# Nanobody design against a stress-response A/B barrel protein

The target is a stress-response A/B barrel domain-containing protein from Actinomycetes.

Target sequence: MIHHLLFFWFRKDASQADVEEVLAGMRSFATIPAVKSLSISENRDFPETSAPFTHAAVLTFDDVVGRNTYLADDLHQAVRRKAMSVLGELRTISVDTGRAAESVARDESRAPDGFSS

Starting nanobody, numbered sequentially along the chain: QVQLVESGGGLVQAGGTLKLSCAASGSSISDRTLAWYRQAPGKQRELVASISPGGTTKYADSVKGRFTISKDNAENTLYLRMNSLKPEDTAVYYCKAEEESDGHFIFYWGQGTQVTVSS

Co-folded model of the target and the binder:
């Protein structure tokens, strides 16, 4: 399973309408068949450790083919074009959690700082 | 890391011409996608024109045939030549540079230059 993570913040002078349009557009990625799950959240818990990013999104895919199909989808491309005029910064990371999930399950005896285990 | 400063705005009569400049400092513009945007009061900021690192240009339909985007990599400067100006072109014009590295996008904006077109 592939997790595709986005971290972003909005230009200070972006209007509330522009911000809402981008967020609504990102929520619509759930209608793309390759997208298995989607969440979009504000970064409220630990803003000092993740500045300047105010928002995170997590999308999941069965595999890399699914993630690449999403990236090429017309809906994704249209929302990306709008986001390019509204975002101040965007960081994207894709990871394969199949291997990581096995490692984390074996290390349940450790509690990392900043997480409830 | 890139600072952008627009200049060349002002008051011009309808049908007139202006040339905007965007001087970049801090790093080279040669490998970046560059763009001009504009924002009229109470409206969304809209793309006017863009130029890729390879020189491919795109224009909003409302300015096609009247405006020309160009760059000078040696001068580290982006330009917008605006011909046949109309009152609806009145806006603050912003220069934008995009930095991309390994899935990380940083968008740099100038502070804008006012263009006012009187009838």
């Amino acid at each position: 399973m592939i997790h595709h993570l986005l971290f972003f913040w909005f230009r200070k002078d972006a209007s509330q309408a522009d911000v809402e349009e981008v967020l609504a557009g990102m929520r619509s990625f759930a209608t793309i068949p390759a997208v298995k799950s989607l969440s979009i959240s504000e970064n409220r818990d630990f803003p000092e450790t993740s500045a300047p990013f105010t928002h995170a999104a997590v999308l999941t895919f069965d595999d890399v083919v699914g993630r690449n199909t999403y990236l090429a989808d017309d809906l994704h491309q249209a929302v990306r074009r709008k986001a390019m005029s509204v975002l101040g910064e965007l960081r994207t990371i894709s990871v394969d959690t199949g291997r990581a999930a096995e490692s984390v399950a074996r290390d349940e005896s450790r509690a990392p700082d900043g997480f409830s285990s | 890391q890139v600072q952008l400063v627009e200049s060349g705005g002002g008051l011009v009569q309808a049908g007139g011409t202006l040339k905007l400049s965007c001087a970049a400092s801090g790093s080279s513009i040669s490998d970046r996608t560059l763009a001009w945007y504009r924002q009229a009061p109470g409206k969304q900021r809209e793309l006017v024109a863009s130029i890729s690192p390879g020189g491919t240009t795109k224009y909003a339909d409302s300015v096609k045939g009247r405006f020309t985007i160009s760059k000078d990599n040696a001068e580290n400067t982006l330009y917008l030549r605006m011909n046949s100006l109309k009152p609806e072109d009145t806006a603050v014009y912003y220069c934008k540079a995009e930095e991309e590295s390994d899935g990380h996008f940083i968008f740099y904006w100038g502070q804008g230059t006012q263009v006012t077109v009187s009838s």

All structures and binding effects described here are computed, and none is measured.

## Candidate 1: leucine in place of Lys96

The binder's Lys96, in CDR3, becomes leucine. The starting design has no reliable pose, so the lysine's contacts are unknown. The variant is predicted to engage the target less strongly than its parent, the best design so far. It also lacks a reliable pose, which leaves the loss unexplained.

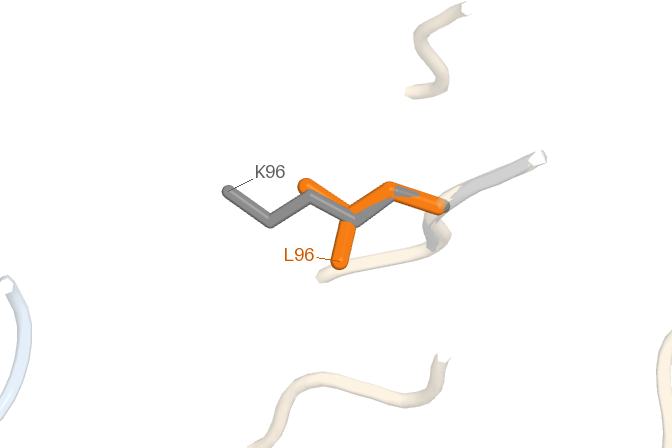
Leucine (orange) in place of Lys96 (gray), with the parent overlaid on the variant's pose and no target residue (blue in close-ups) near enough to draw. Only one of the repeated predictions is pictured each time, with dashes for its possible hydrogen bonds; the discussion ignores those that don't recur across predictions.

## Candidate 2: serine in place of Gly103

Serine adds a small polar side chain at CDR3's Gly103, whose partners are likewise unknown. Binding is expected to be looser than the parent's. The binder's placement stays uncertain, so no contact accounts for the result.

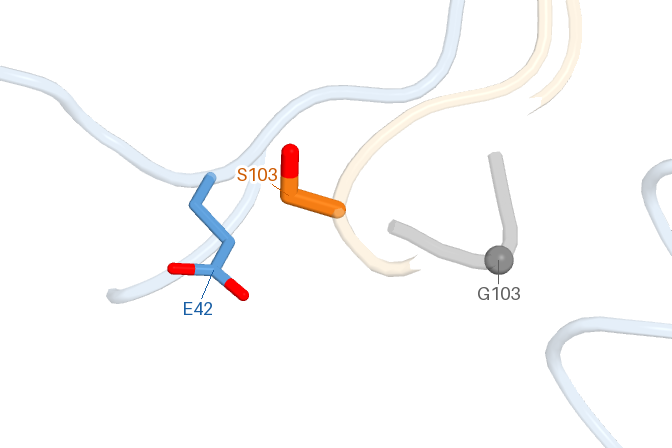
Serine in place of Gly103 near target Glu42, with the parent overlaid on the variant's pose.

## Candidate 3: tyrosine in place of Phe107

This change adds a hydroxyl to Phe107, another CDR3 residue without assignable contacts. The prediction is a setback. No dependable pose emerges to show why.

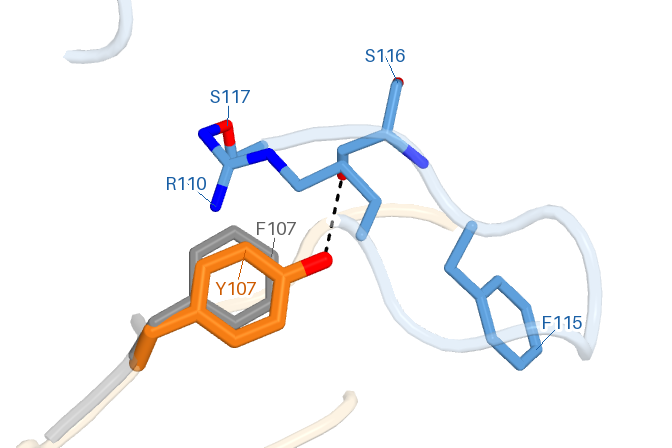
Tyrosine in place of Phe107 near target Arg110, Phe115, Ser116 and Ser117, with the parent overlaid on the variant's pose.

## Candidate 4: tryptophan in place of Phe107

The same phenylalanine becomes the larger tryptophan. The variant is modelled as a worse binder than the parent. Neither docks convincingly enough to suggest a cause, and the starting design remains the parent.

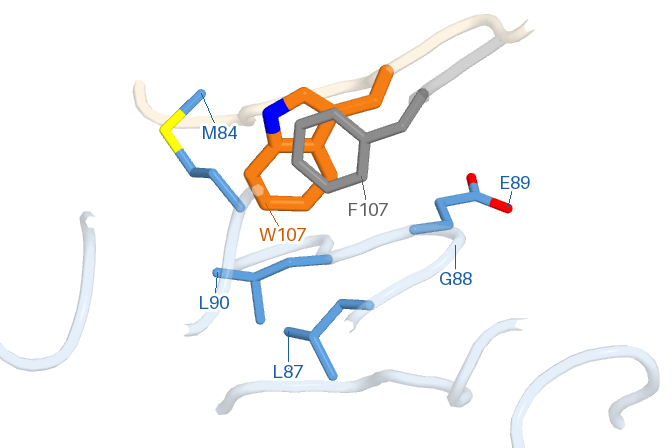
Tryptophan in place of Phe107, with target Met84 and Leu87 through Leu90.

## Candidate 5: tryptophan in place of Phe105

Tryptophan now replaces CDR3's Phe105, whose contacts are also undefined. With this change, the binder is predicted to grip the target better, and it becomes the parent.

A credible pose appears, in which Trp105 rests against target Leu90 and their backbones share a hydrogen bond. The broader ring may help anchor CDR3 alongside this target strand, where the main chains can pair.

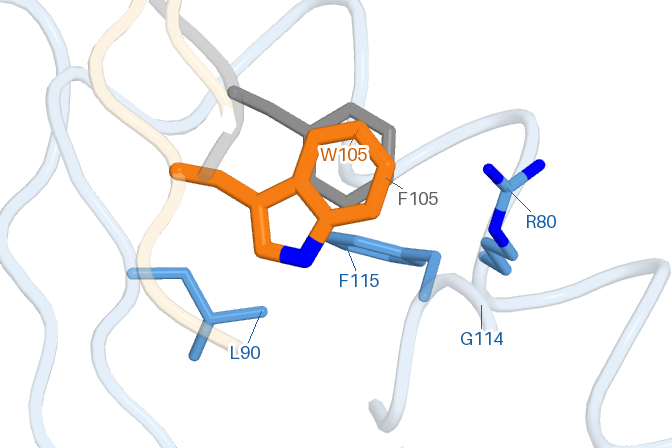
Tryptophan in place of Phe105, with target Arg80, Leu90, Gly114 and Phe115.

## Candidate 6: tyrosine in place of Phe107, alongside Trp105

Tyrosine is tried at 107 in the new parent, where Phe107 lies against target Met84, Leu87 and Gly88 and makes a backbone hydrogen bond with Gly88. The variant is computed to engage the target less strongly than the parent. The pose becomes uncertain, perhaps because a hydroxyl is poorly accommodated on this largely nonpolar patch.

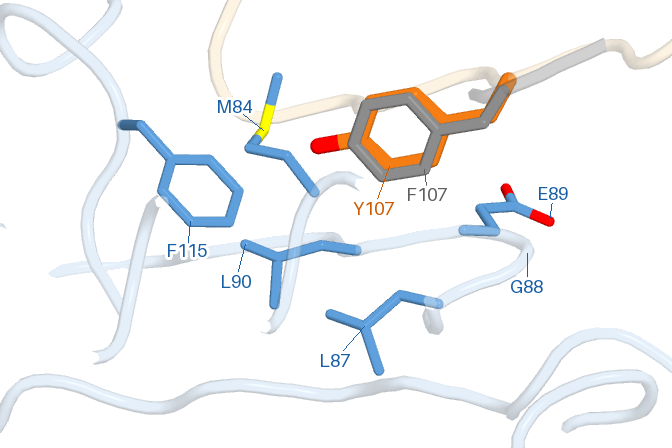
Tyrosine in place of Phe107, overlaid on the parent's pose, with target Met84, Leu87 through Leu90, and Phe115.

## Candidate 7: isoleucine in place of Phe107

Isoleucine swaps the ring that meets target Met84, Leu87 and Gly88 for a branched aliphatic group. Predicted binding is far looser than the parent's, with no trustworthy pose. Hydrophobicity alone seems insufficient here, and branching next to the backbone may disturb the pairing with Gly88.

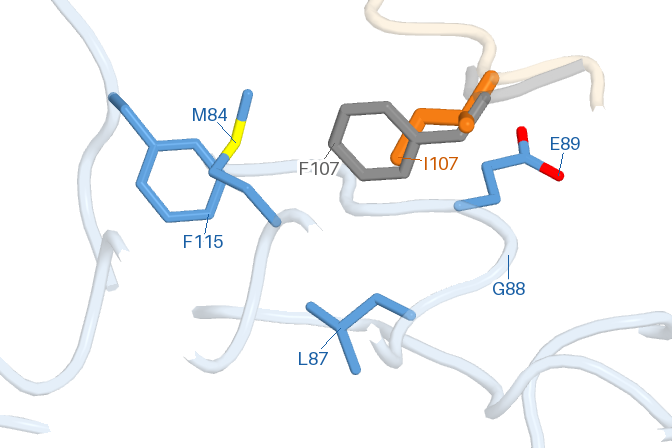
Isoleucine in place of Phe107, overlaid on the parent's pose, with target Met84, Leu87, Gly88, Glu89 and Phe115.

## Candidate 8: arginine in place of Phe107

Arginine brings a long, charged side chain to where Phe107 touches target Met84 and Leu87. The computed result is a large setback. The binder loses its defined placement, plausibly because a charge is costly to bury among those nonpolar residues.

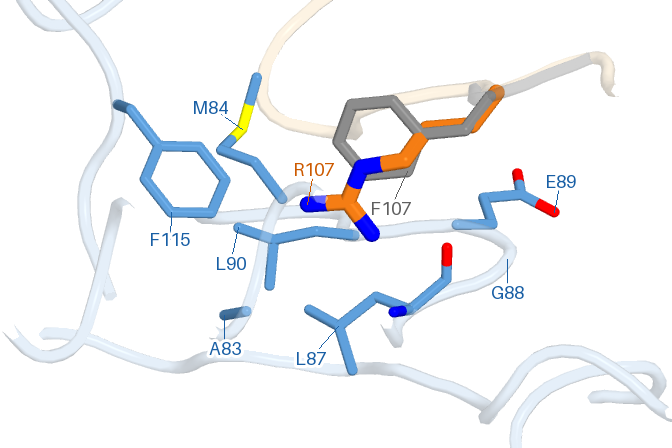
Arginine in place of Phe107, overlaid on the parent's pose, with target Ala83, Met84, Leu87 through Leu90, and Phe115.

## Candidate 9: valine in place of Gly103

Valine replaces Gly103, whose backbone in the parent hydrogen-bonds to the backbone and side chain of target Thr92. The variant is predicted to be a far worse binder than the parent and has no settled pose. Since serine also fared worse in the starting design, the loop may need glycine's small size or its unusual backbone angles.

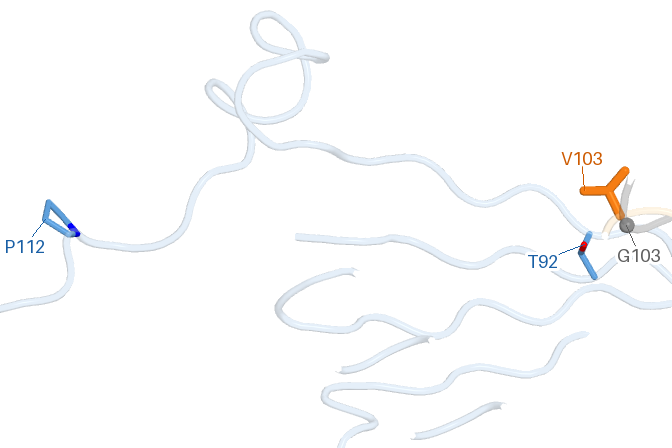
Valine in place of Gly103, with target Thr92 and Pro112.

## Candidate 10: tyrosine in place of Lys96

Tyrosine replaces Lys96, which in the parent donates a hydrogen bond to the backbone of target Met84. The modelled grip is far worse, and the pose is no longer dependable. Lysine's flexible reach and terminal amine probably suit this site, and neither tyrosine nor the earlier leucine offers them.

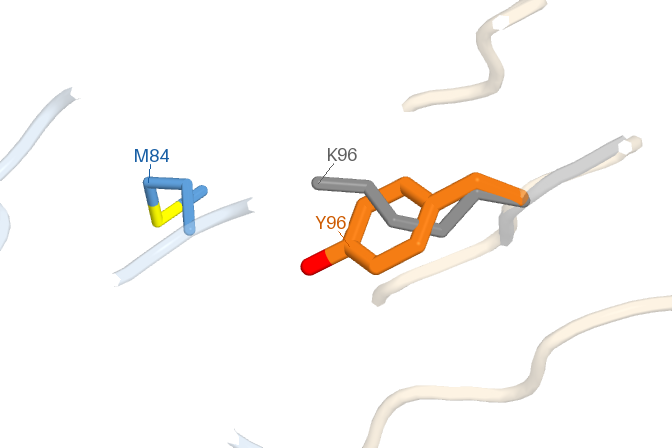
Tyrosine in place of Lys96, overlaid on the parent's pose, with target Met84.

## Candidate 11: valine in place of Ile106

Valine shortens CDR3's Ile106, which leans against target Glu89. The variant is expected to engage the target less strongly than the parent. It cannot be placed reliably, which suggests that isoleucine's extra carbon provides useful packing, perhaps on the glutamate's aliphatic stem.

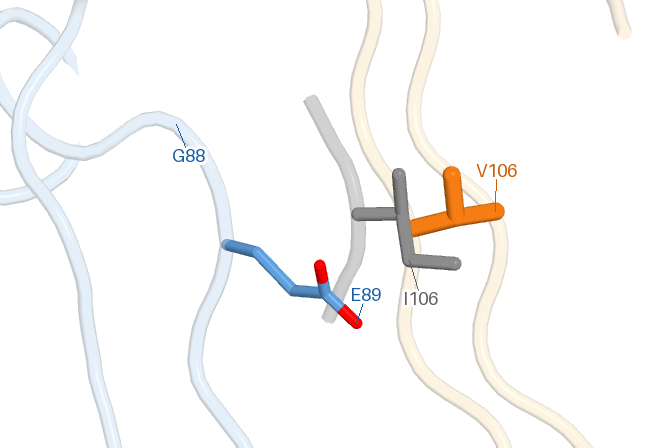
Valine in place of Ile106, overlaid on the parent's pose, with target Gly88 and Glu89.

## Candidate 12: asparagine in place of Lys58

Neutral asparagine replaces Lys58, a CDR2 residue with no lasting target contact. Binding is predicted to be tighter than the parent's, so Asn58 is carried forward with Trp105. The asparagine makes no persistent contact either, so contacts do not explain the gain. An indirect effect of charge or conformation is possible.

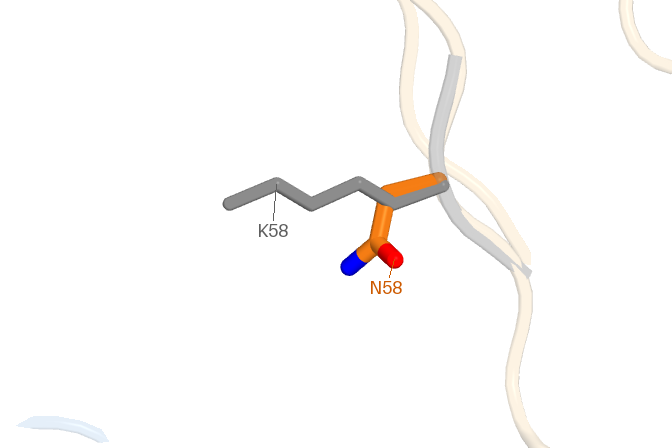
Asparagine in place of Lys58, with no target residue near enough to draw.

## Candidate 13: asparagine in place of His104

Asparagine replaces CDR3's His104, which both hydrogen-bonds to and lies against target Glu89 and Arg91. The prediction is a large setback, and no clear pose remains. Asparagine can form hydrogen bonds too, but probably lacks the reach and flat ring surface needed to span these charged neighbours.

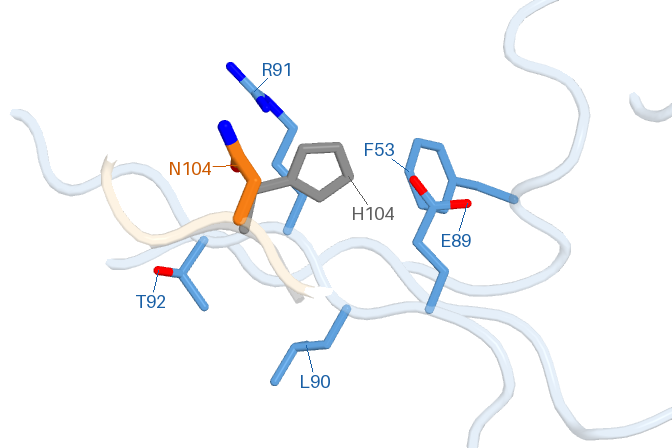
Asparagine in place of His104, overlaid on the parent's pose, with target Phe53 and Glu89 through Thr92.

## Candidate 14: alanine in place of Phe107

Alanine removes the ring that covers target Met84, Leu87 and Gly88. The variant is modelled as a better binder than the parent and takes its place.

Ala107 keeps the backbone hydrogen bond with target Gly88, while the binder's Trp105 gains packing against target Met84, Leu87 and Glu89. The methyl group seems to leave room for tryptophan to take over the patch. Tyrosine, tryptophan, isoleucine and arginine at 107 may all fit less well than phenylalanine while remaining too bulky to free that space.

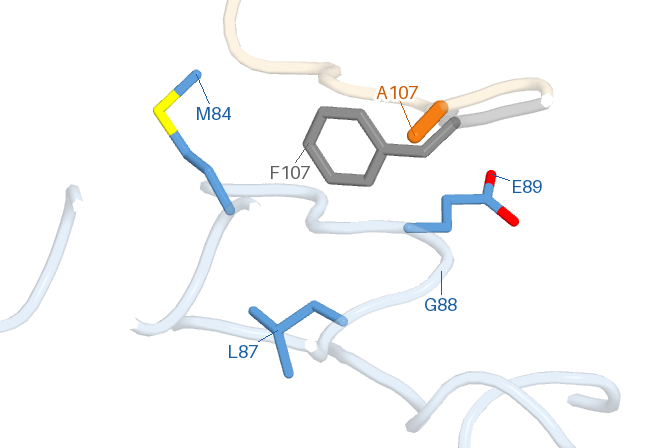
Alanine in place of Phe107, with target Met84, Leu87, Gly88 and Glu89.

## Candidate 15: isoleucine in place of Pro53

Isoleucine replaces Pro53, a CDR2 residue without a consistent partner on the target. The predicted grip is about the same, and the parent is kept. Ile53 finds no regular partner either, which may be why the swap matters little.

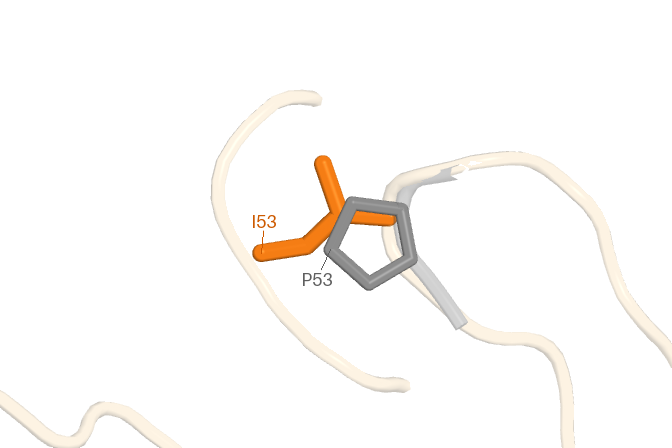
Isoleucine in place of Pro53, with no target residue near enough to draw.

## Candidate 16: asparagine in place of Glu98

Shorter, uncharged asparagine replaces CDR3's Glu98, which only grazes target Met84. The variant is predicted to engage the target far less strongly than the parent. Asn98 brushes Met84 just as lightly, so direct contacts do not explain the loss. The glutamate may support the loop's shape or the local charge balance.

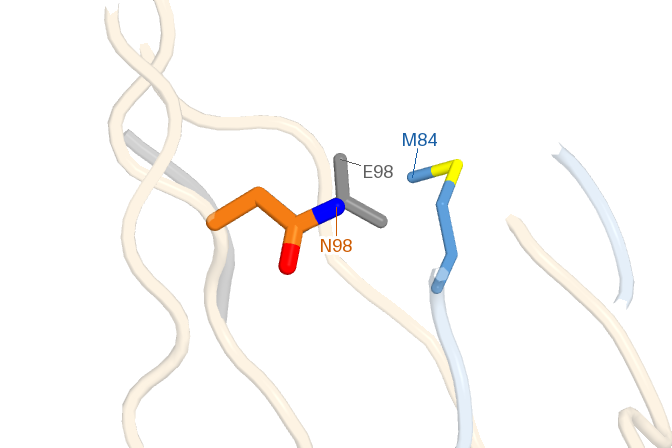
Asparagine in place of Glu98, with target Met84.

## The resulting design

The best design is candidate 14, which carries Asn58, Trp105 and Ala107. Its predicted binding is far better than the starting design's, though confidence in the modelled interface is only moderate.

Final sequence: QVQLVESGGGLVQAGGTLKLSCAASGSSISDRTLAWYRQAPGKQRELVASISPGGTTNYADSVKGRFTISKDNAENTLYLRMNSLKPEDTAVYYCKAEEESDGHWIAYWGQGTQVTVSS

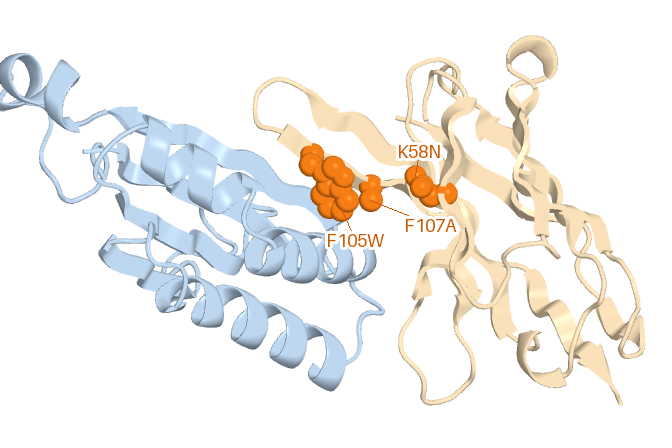
The whole final complex, with the target pale blue, the binder pale orange and the side chains that differ from the start as orange spheres.

## What the target wants from a binder

The predictions favor a CDR3 that pairs with the target strand from Gly88 to Thr92. Backbone hydrogen bonds join binder Gly103 to target Thr92, binder Trp105 to target Leu90, and binder Ala107 to target Gly88. Tryptophan at 105 covers target Met84, Leu87, Glu89 and Leu90, apparently helped by a small side chain at 107. Histidine at 104 suits target Glu89 and Arg91, and isoleucine at 106 adds packing on Glu89.

Around this core, binder Lys96 hydrogen-bonds to the backbone of target Met84. The other modelled contacts are untested by any change. Binder Glu100 and Arg45 form salt bridges with target Arg80 and Asp13, respectively, although Arg45 also lies against the like-charged target Arg11. Framework Gln44 hydrogen-bonds to target Asp18, Glu21 and Lys82. The binder's aromatic Tyr37 and Trp109 rest on target Ser85, with Trp109 also reaching Arg11.

The predictions also favor asparagine at binder position 58 and glutamate at 98, for reasons the contacts do not reveal. They argue against adding a side chain at Gly103, shortening Ile106, giving up the amine of Lys96 or the ring of His104, and putting a bulky, branched or positively charged residue at 107.